Mutating a helical minibinder against a phage tail assembly chaperone

The target was a phage tail assembly chaperone from Nitrosomonadaceae, or possibly one domain of it: MTQPKLKITPNPTFQGEVPIGGHGEAEPLVLQITFRHMGKKAARAWLVGMEGSERPAADTLLEIVSGVQDESGVEIPASAAVFEELMDNYPQPFADIVTAWSDFLTGARQKN

The starting design was a minibinder of 92 residues: SLRERMRRLVDRAERILEGQLRGAGYELPEIFRRIFRRIRERAGKSIQPIAAARVYIRQIYRELEGELDEEALEEMERIIDELTRIQWVLSH

Folding the sequences together gives this model.
Amino acid sequence: MTQPKLKITPNPTFQGEVPIGGHGEAEPLVLQITFRHMGKKAARAWLVGMEGSERPAADTLLEIVSGVQDESGVEIPASAAVFEELMDNYPQPFADIVTAWSDFLTGARQKN
Amino acid sequence: SLRERMRRLVDRAERILEGQLRGAGYELPEIFRRIFRRIRERAGKSIQPIAAARVYIRQIYRELEGELDEEALEEMERIIDELTRIQWVLSH
Repeated sequence: MTQPKLKITPNPTFQGEVPIGGHGEAEPLVLQITFRHMGKKAARAWLVGMEGSERPAADTLLEIVSGVQDESGVEIPASAAVFEELMDNYPQPFADIVTAWSDFLTGARQKN
Repeated sequence: SLRERMRRLVDRAERILEGQLRGAGYELPEIFRRIFRRIRERAGKSIQPIAAARVYIRQIYRELEGELDEEALEEMERIIDELTRIQWVLSH
């Protein structure tokens, strides 16, 4: 009889696909984003802090995102410059990323 | 003006949400009054309050699944999309 393996502490990151909406009729850019794990209490506190933050939006994304890759599969570390470029070229990448993060954390159950 | 349009959109989203919640027997939670106020205050300065509002609206719709009108959610999502677009125009 093998001893059951209890894993209460989640992995420090998780990945998910985030479609970044394009202008007008443009096809969305689909990014594979690596998010930092956060418990429900911490996520709620982060949202409250984010809503009143005076820091640049790109800097606040770094608190929940550690890495980004596009459909070509090249992963790069998250940086303010990457997010600033996204926000300059797309209509709402900040909202798309934060909404996806919230959706992954809420209602999501990590199995395995 | 774009700022005036933002204020009208925020007012409309707040009225829609408050109407939906009252129809289901709830008062508008203070978190929503706060976030809609912050969107007005931060117009042209930051996208963060608008993104937070989208998250909070989706959360309460999930919590009250089946009690709120999905067409109203669709209208609020369209308003949030427009607020986001106007905010980026004002910021760039």

The site was largely helical, with a nonpolar patch formed by target Leu47, Met50, Phe94 and Ala95, and acidic groups at Glu51 and Asp103. Binder helix 3 lay across the patch, helix 2 met target Glu51 and Gly52, and helix 4 reached target Pro91 and Gln92. Every structure and binding effect described here was predicted by computation, not measured.

Trial 1 introduced I50L in binder helix 3, where Ile50 had no lasting contact with the target. The mutation was predicted to boost binding greatly and was carried forward. Leu50 also stayed off the target, but binder Arg38 and Arg42 settled against target Glu51 and Glu54, and binder Gln48 gained a hydrogen bond to target Thr60, while binder Arg54 left target Thr99. The benefit was probably indirect, perhaps through altered packing of the binder's helices.

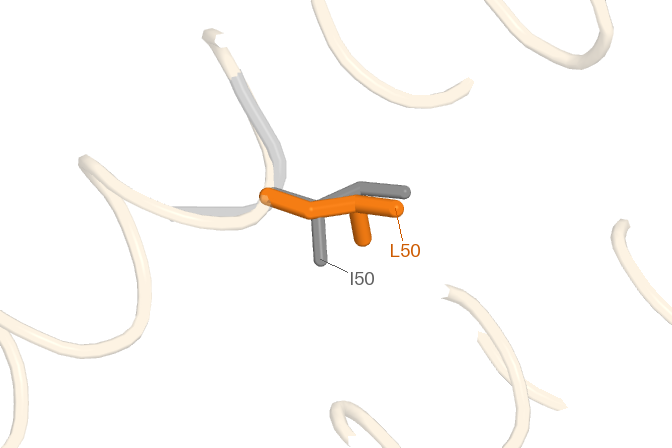
I50L is shown with the old side chain gray and the new one orange; target residues, blue in close-ups, were too distant to draw here. Dashes in these pictures mark polar contacts in a single prediction; the description keeps to bonds found in a majority of the models.

Trial 2 combined R38H/Q48A/V55S. Binder Arg38 had formed a salt bridge with target Glu51, and Val55 had touched target Leu47, Val98 and Ser102. Gln48 had lain against target Met50, Ala57 and Phe94, hydrogen bonding to Thr60 and the Arg55 backbone. Predicted affinity was far lower, and the binder could not be placed reliably. Shortening two central side chains plausibly removed important packing, although no mutation could be blamed individually.

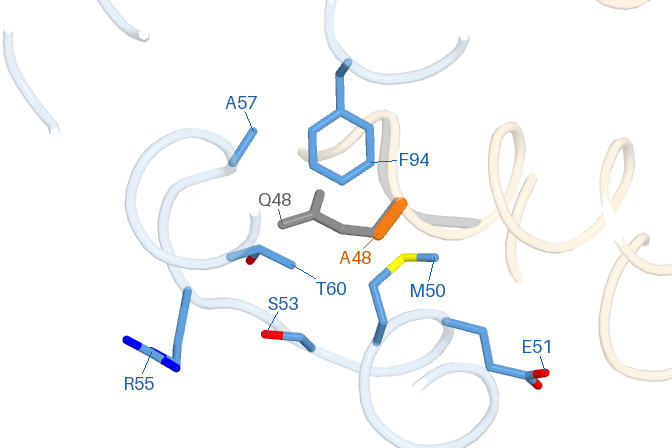
Q48A is laid onto the earlier design's pose near target Met50, Arg55, Ala57, Thr60 and Phe94.

Trial 3 made V10A in helix 1, at a residue with no steady target partner. It was predicted to be very harmful. Ala10 found no partner either, but binder Tyr56 lost its hydrogen bond to target Glu51, and binder Arg54 traded its salt bridge with target Asp96 for a hydrogen bond to Gln92. The smaller side chain may have loosened the fold behind the interface.

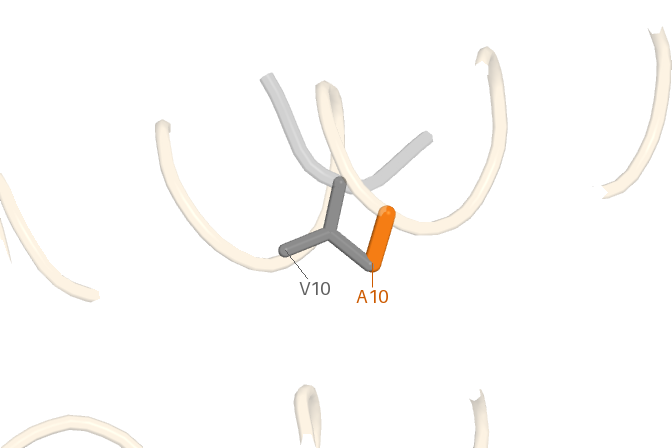
V10A is shown with no target residue near enough to draw.

In trial 4, R58N replaced an arginine that rested on target Thr99 and paired with Asp103, close to the like charge of target Arg109. The mutation was predicted to diminish binding sharply. Asn58 only grazed target Thr99 and Asp103. Arginine's reach and charge apparently outweighed any repulsion, and a short, neutral amide supplied neither.

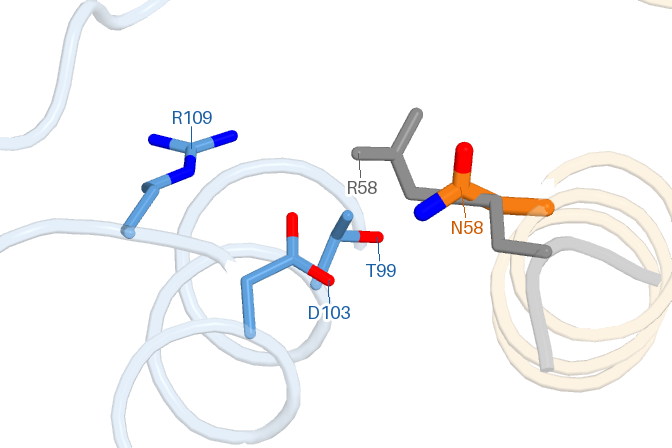
R58N is shown beside target Thr99, Asp103 and Arg109.

Trial 5 tested R34F in helix 2, where Arg34 made a salt bridge with target Glu51. Predicted affinity was much lower. Phe34 lay against the glutamate, and binder Arg38 lost its own bridge to it as well. The likely cost was covering a carboxylate with a nonpolar ring while withdrawing its positive partners.

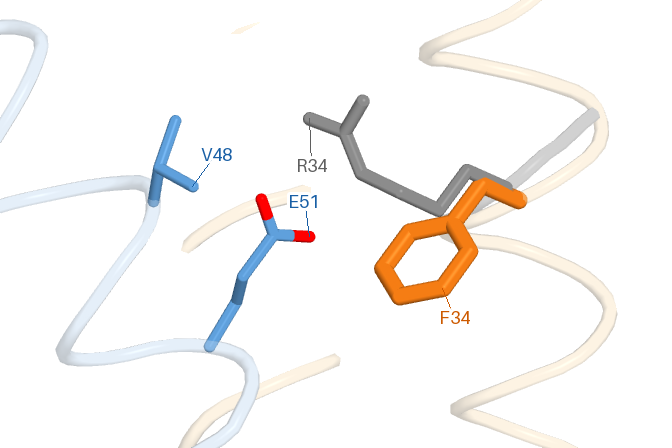
R34F is shown beside target Val48 and Glu51.

Trial 6, T84S, removed a methyl group from a helix 4 residue that leaned on target Gln92. This was predicted to be strongly harmful. Ser84 kept the contact and added a hydrogen bond, but binder Arg38 parted from target Glu51, and binder Gln48 lost its bond to target Thr60. Nonpolar bulk may have mattered more here than a hydrogen bond that water could also provide.

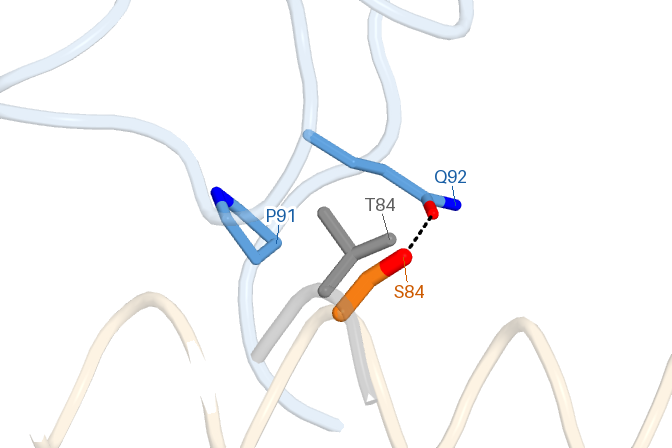
T84S is shown beside target Pro91 and Gln92.

Trial 7 installed R38L/R42L/V55L. The arginines had paired with target Glu51 and Glu54, respectively, and Val55 had fitted against target Leu47, Val98 and Ser102. The set was predicted to diminish binding greatly. Leu38 and Leu42 still touched the glutamates but could not offset their charge, while Leu55 lost target Val98. Either the missing salt bridges or a poorer central fit could have been responsible.

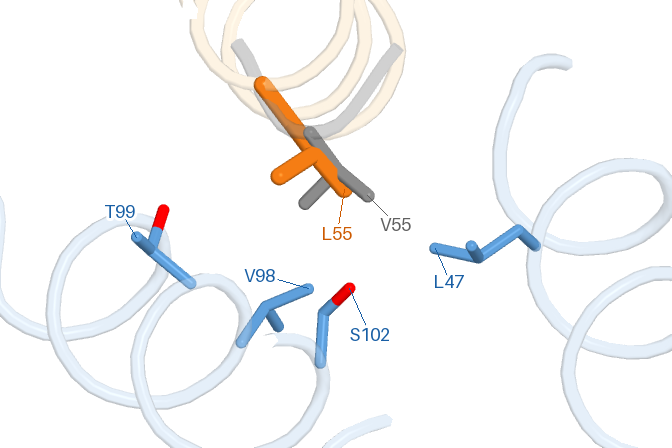
V55L is shown among target Leu47, Val98, Thr99 and Ser102.

Trial 8 brought together R38H/Y56H/R85D. Binder Arg38 and Tyr56 had held target Glu51 by a salt bridge and a hydrogen bond, whereas Arg85 merely brushed target Pro91. Predicted affinity was far lower. His38 hydrogen bonded to target Glu51, His56 scarcely reached target Leu47, and Asp85 had no stable contact. Losing the tyrosine's reach was one possible cause, but it was not tested alone.

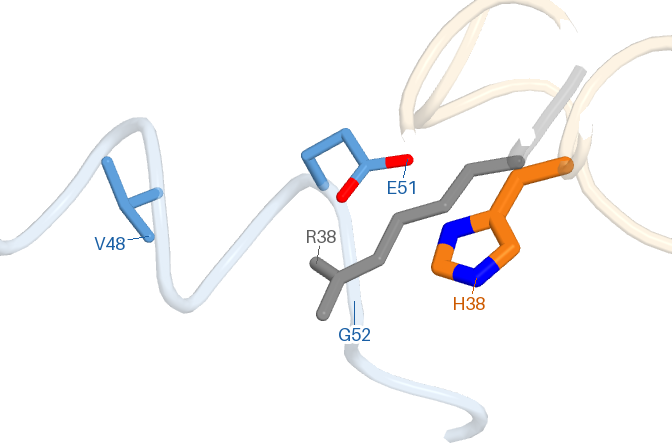
R38H is shown beside target Val48, Glu51 and Gly52.

Trial 9 altered helix 4 with L73F/T84I/Q87D. Of the old residues, only Thr84 had a steady partner, target Gln92. Predicted affinity was higher, and these mutations joined I50L in the best design so far. Ile84 covered both target Pro91 and Gln92, while Phe73 and Asp87 remained off the target. Added nonpolar contact would agree with the serine result, though the other two mutations might have contributed through the fold or overall charge.

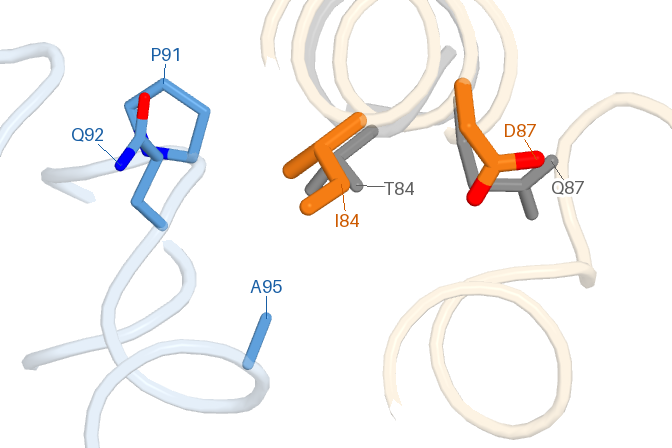
T84I and Q87D are shown with target Pro91, Gln92 and Ala95.

Trial 10 applied Q59E to this new design, in which Gln59 of helix 3 hydrogen bonded to target Ser102. The mutation was predicted to be harmless, but it brought no advantage and was not kept. Glu59 formed a salt bridge with target Arg44 instead, apparently exchanging one polar interaction for another of similar worth.

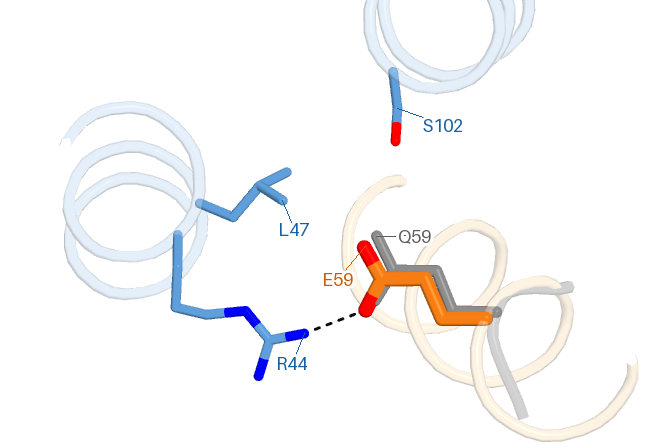
Q59E is shown beside target Arg44, Leu47 and Ser102.

In trial 11, P49R replaced a helix 3 proline that lightly touched target Glu51. Predicted affinity was essentially unchanged, and the proline stayed. Arg49 lay along target Glu51 and hydrogen bonded to its backbone and that of Ser53. The cost of immobilizing a long, flexible side chain may have cancelled these gains.

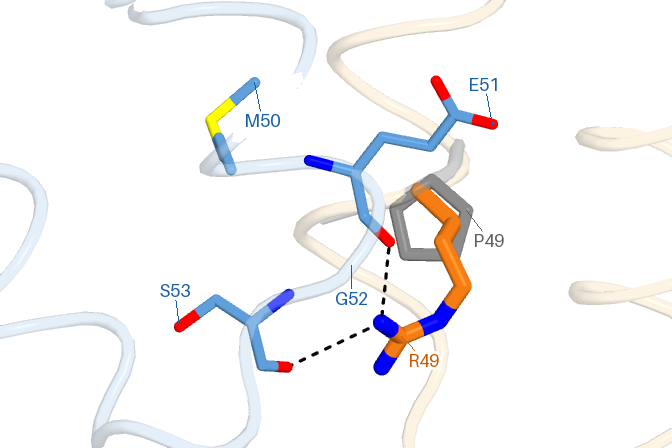
P49R is shown beside target Met50, Glu51, Gly52 and Ser53.

Trial 12 made R42H/I47W/H92I. Binder Arg42 now only skimmed target Gly52 through Glu54, Ile47 rested on target Phe94, and His92 hydrogen bonded to target Asp88. The combination was predicted to be very harmful. His42 and Ile92 held no steady contacts, while Trp47 spread over target Pro56, Ala57 and Phe94. Binder Ile84 also left target Pro91, so the large ring may have displaced neighboring packing, though the lost hydrogen bond could also have mattered.

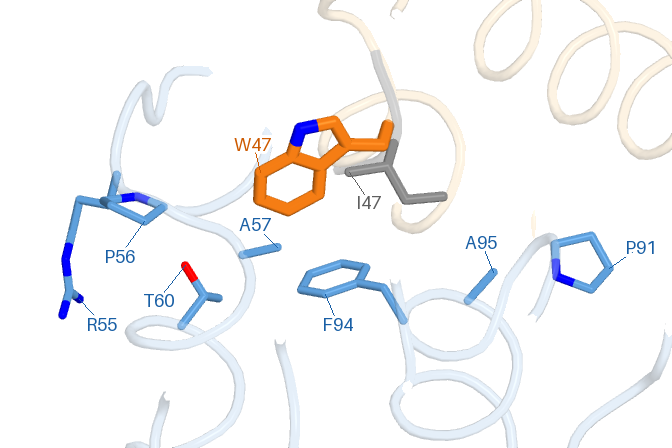
I47W is shown with target residues including Pro56, Ala57, Pro91 and Phe94.

Trial 13 tested I47R/I84A/W88Y. Ile47 had touched target Phe94, and Ile84 target Pro91 and Gln92. Trp88 had covered target Tyr90 and Pro91, hydrogen bonding to the backbones of Met87 and Tyr90. Predicted affinity was much lower. Arg47 met target Met87 and Phe94, and Ala84 retained only target Gln92. Tyr88 touched target His23 and Pro91 and bonded to the Asp88 backbone. A charge in nonpolar surroundings and thinner packing from helix 4 were both plausible penalties.

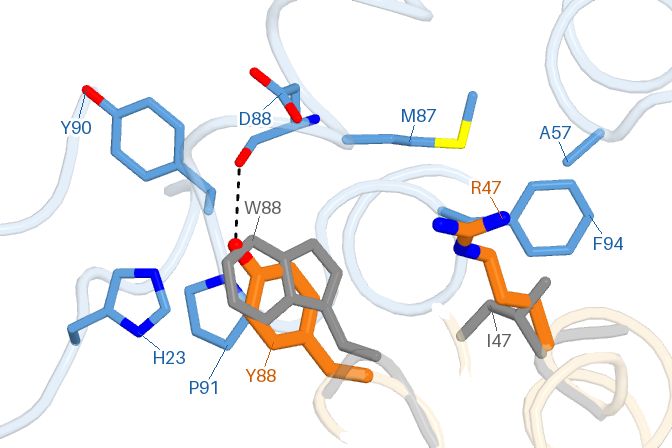
W88Y and I47R are shown with target His23, Met87, Asp88, Tyr90, Pro91 and Phe94.

Trial 14, I47V/D81R/I84F, changed the same isoleucines, with their contacts at target Phe94, Pro91 and Gln92, plus an aspartate at the fringe of Gln92. It was predicted to diminish binding markedly. Val47 kept target Phe94 and Arg81 stayed marginal, but Phe84 exchanged target Pro91 for Ala95, and binder Trp88 lost its packing against target Tyr90. The phenyl ring may have been too bulky for its space.

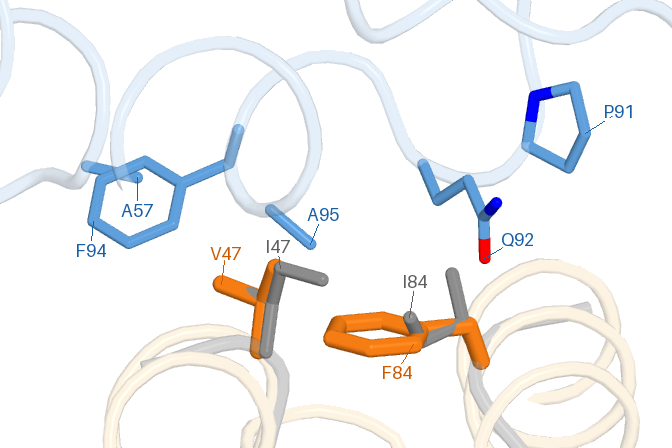
I84F and I47V are shown with target Ala57, Pro91, Gln92, Phe94 and Ala95.

Trial 15 introduced A51V/R54I/H92Y. Ala51 had sat against target Phe94 and Ala95, Arg54 had bridged to target Asp96 and touched Thr99, and His92 had bonded to target Asp88. Predicted affinity was far lower. No dependable bound arrangement emerged, so crowding at the closely fitted position 51 remained only a conjecture.

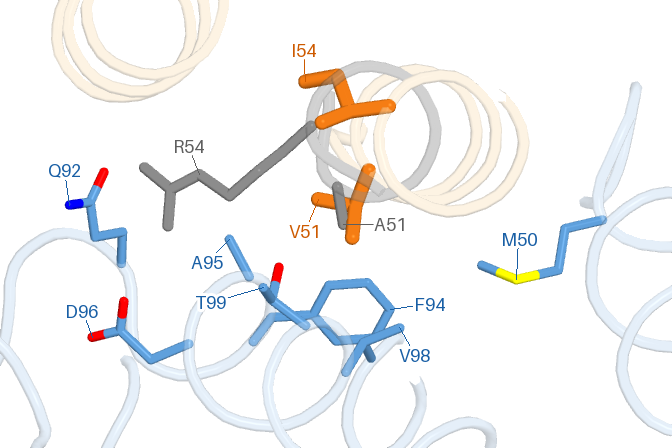
A51V and R54I are shown with target residues including Phe94, Ala95, Asp96 and Thr99.

Trial 16 combined I47V/Y56N/I84Y, replacing residues that contacted target Phe94, Leu47, and Pro91 with Gln92, respectively. The set was predicted to be severely harmful. The modelled complex was too uncertain to assign contacts, but the result echoed earlier combinations that shortened Tyr56 or put a ring at binder position 84.

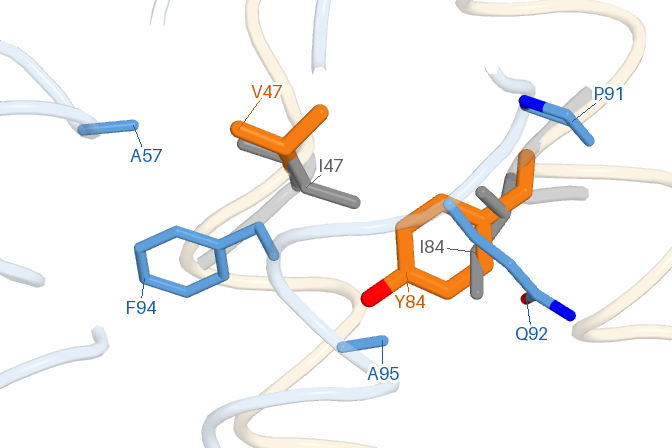
I84Y and I47V are shown with target Ala57, Pro91, Gln92, Phe94 and Ala95.

Trial 17 made R38H/R54S/D81Q. The arginines had formed salt bridges with target Glu51 and Asp96, and Asp81 had grazed target Gln92. The changes were predicted to be harmless, though not helpful, and were not adopted. His38 touched target Gly52, while Ser54 and Gln81 made only glancing contacts. Both bridges thus seemed dispensable, perhaps offset by a new hydrogen bond from binder Arg42 to the target Ser53 backbone. This also cast doubt on R38H as the main cause in trials 2 and 8.

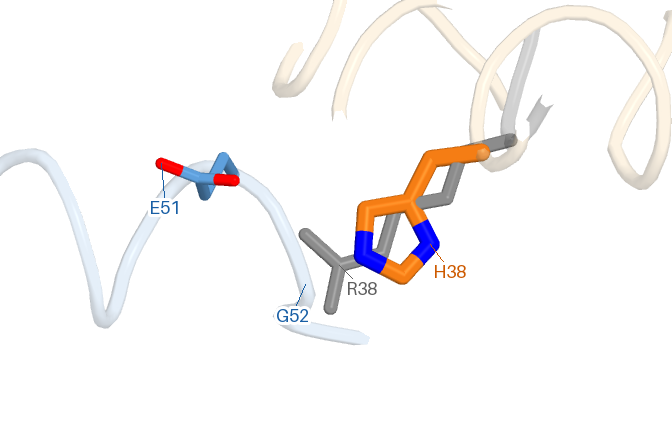
R38H is shown beside target Glu51 and Gly52.

Trial 18 tested P49A at the proline bordering target Glu51. Predicted affinity was about the same, and the mutation was set aside. Ala49 was equally peripheral, which together with P49R suggested a tolerant position.

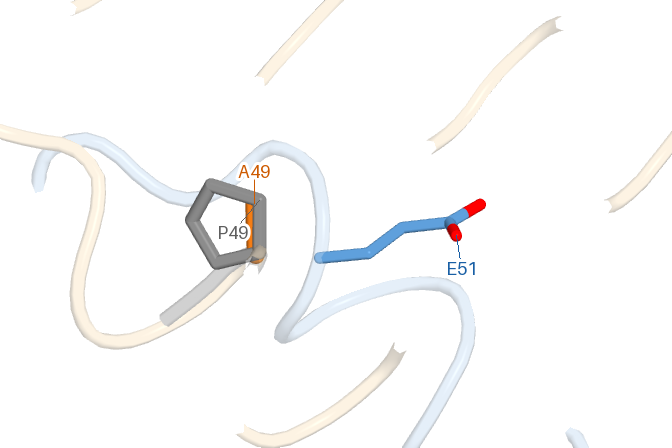
P49A is shown beside target Glu51.

The best design overall carried I50L/L73F/T84I/Q87D, with a confidently modelled interface and far higher predicted affinity than the start: SLRERMRRLVDRAERILEGQLRGAGYELPEIFRRIFRRIRERAGKSIQPLAAARVYIRQIYRELEGELDEEAFEEMERIIDELIRIDWVLSH

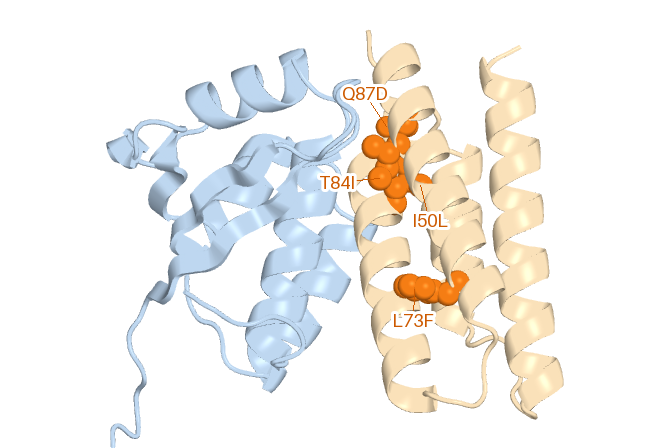
The final complex is shown with the target pale blue, the binder pale orange and the mutated side chains as orange spheres.

The predictions favored a closely fitted helix 3, with Ile47 and a small Ala51 on target Phe94, Val55 and Tyr56 on target Leu47, and Gln48 combining packing with hydrogen bonds. On helix 4, they favored a medium-sized, branched residue at 84 and tryptophan at 88 around target Pro91. Most of these preferences rested on combined mutations. Single mutations supported arginine at 34 and 58, facing target Glu51 and Asp103, and, away from the interface, leucine at 50 and valine at 10.

Binder positions 49 and 59 tolerated the changes tried, as did 38, 54 and 81 in one combination. The predictions argued against removing the charges at 34 or 58, shrinking the supporting Val10 and, less certainly, placing bulky or charged groups at 47 or very small or aromatic ones at 84.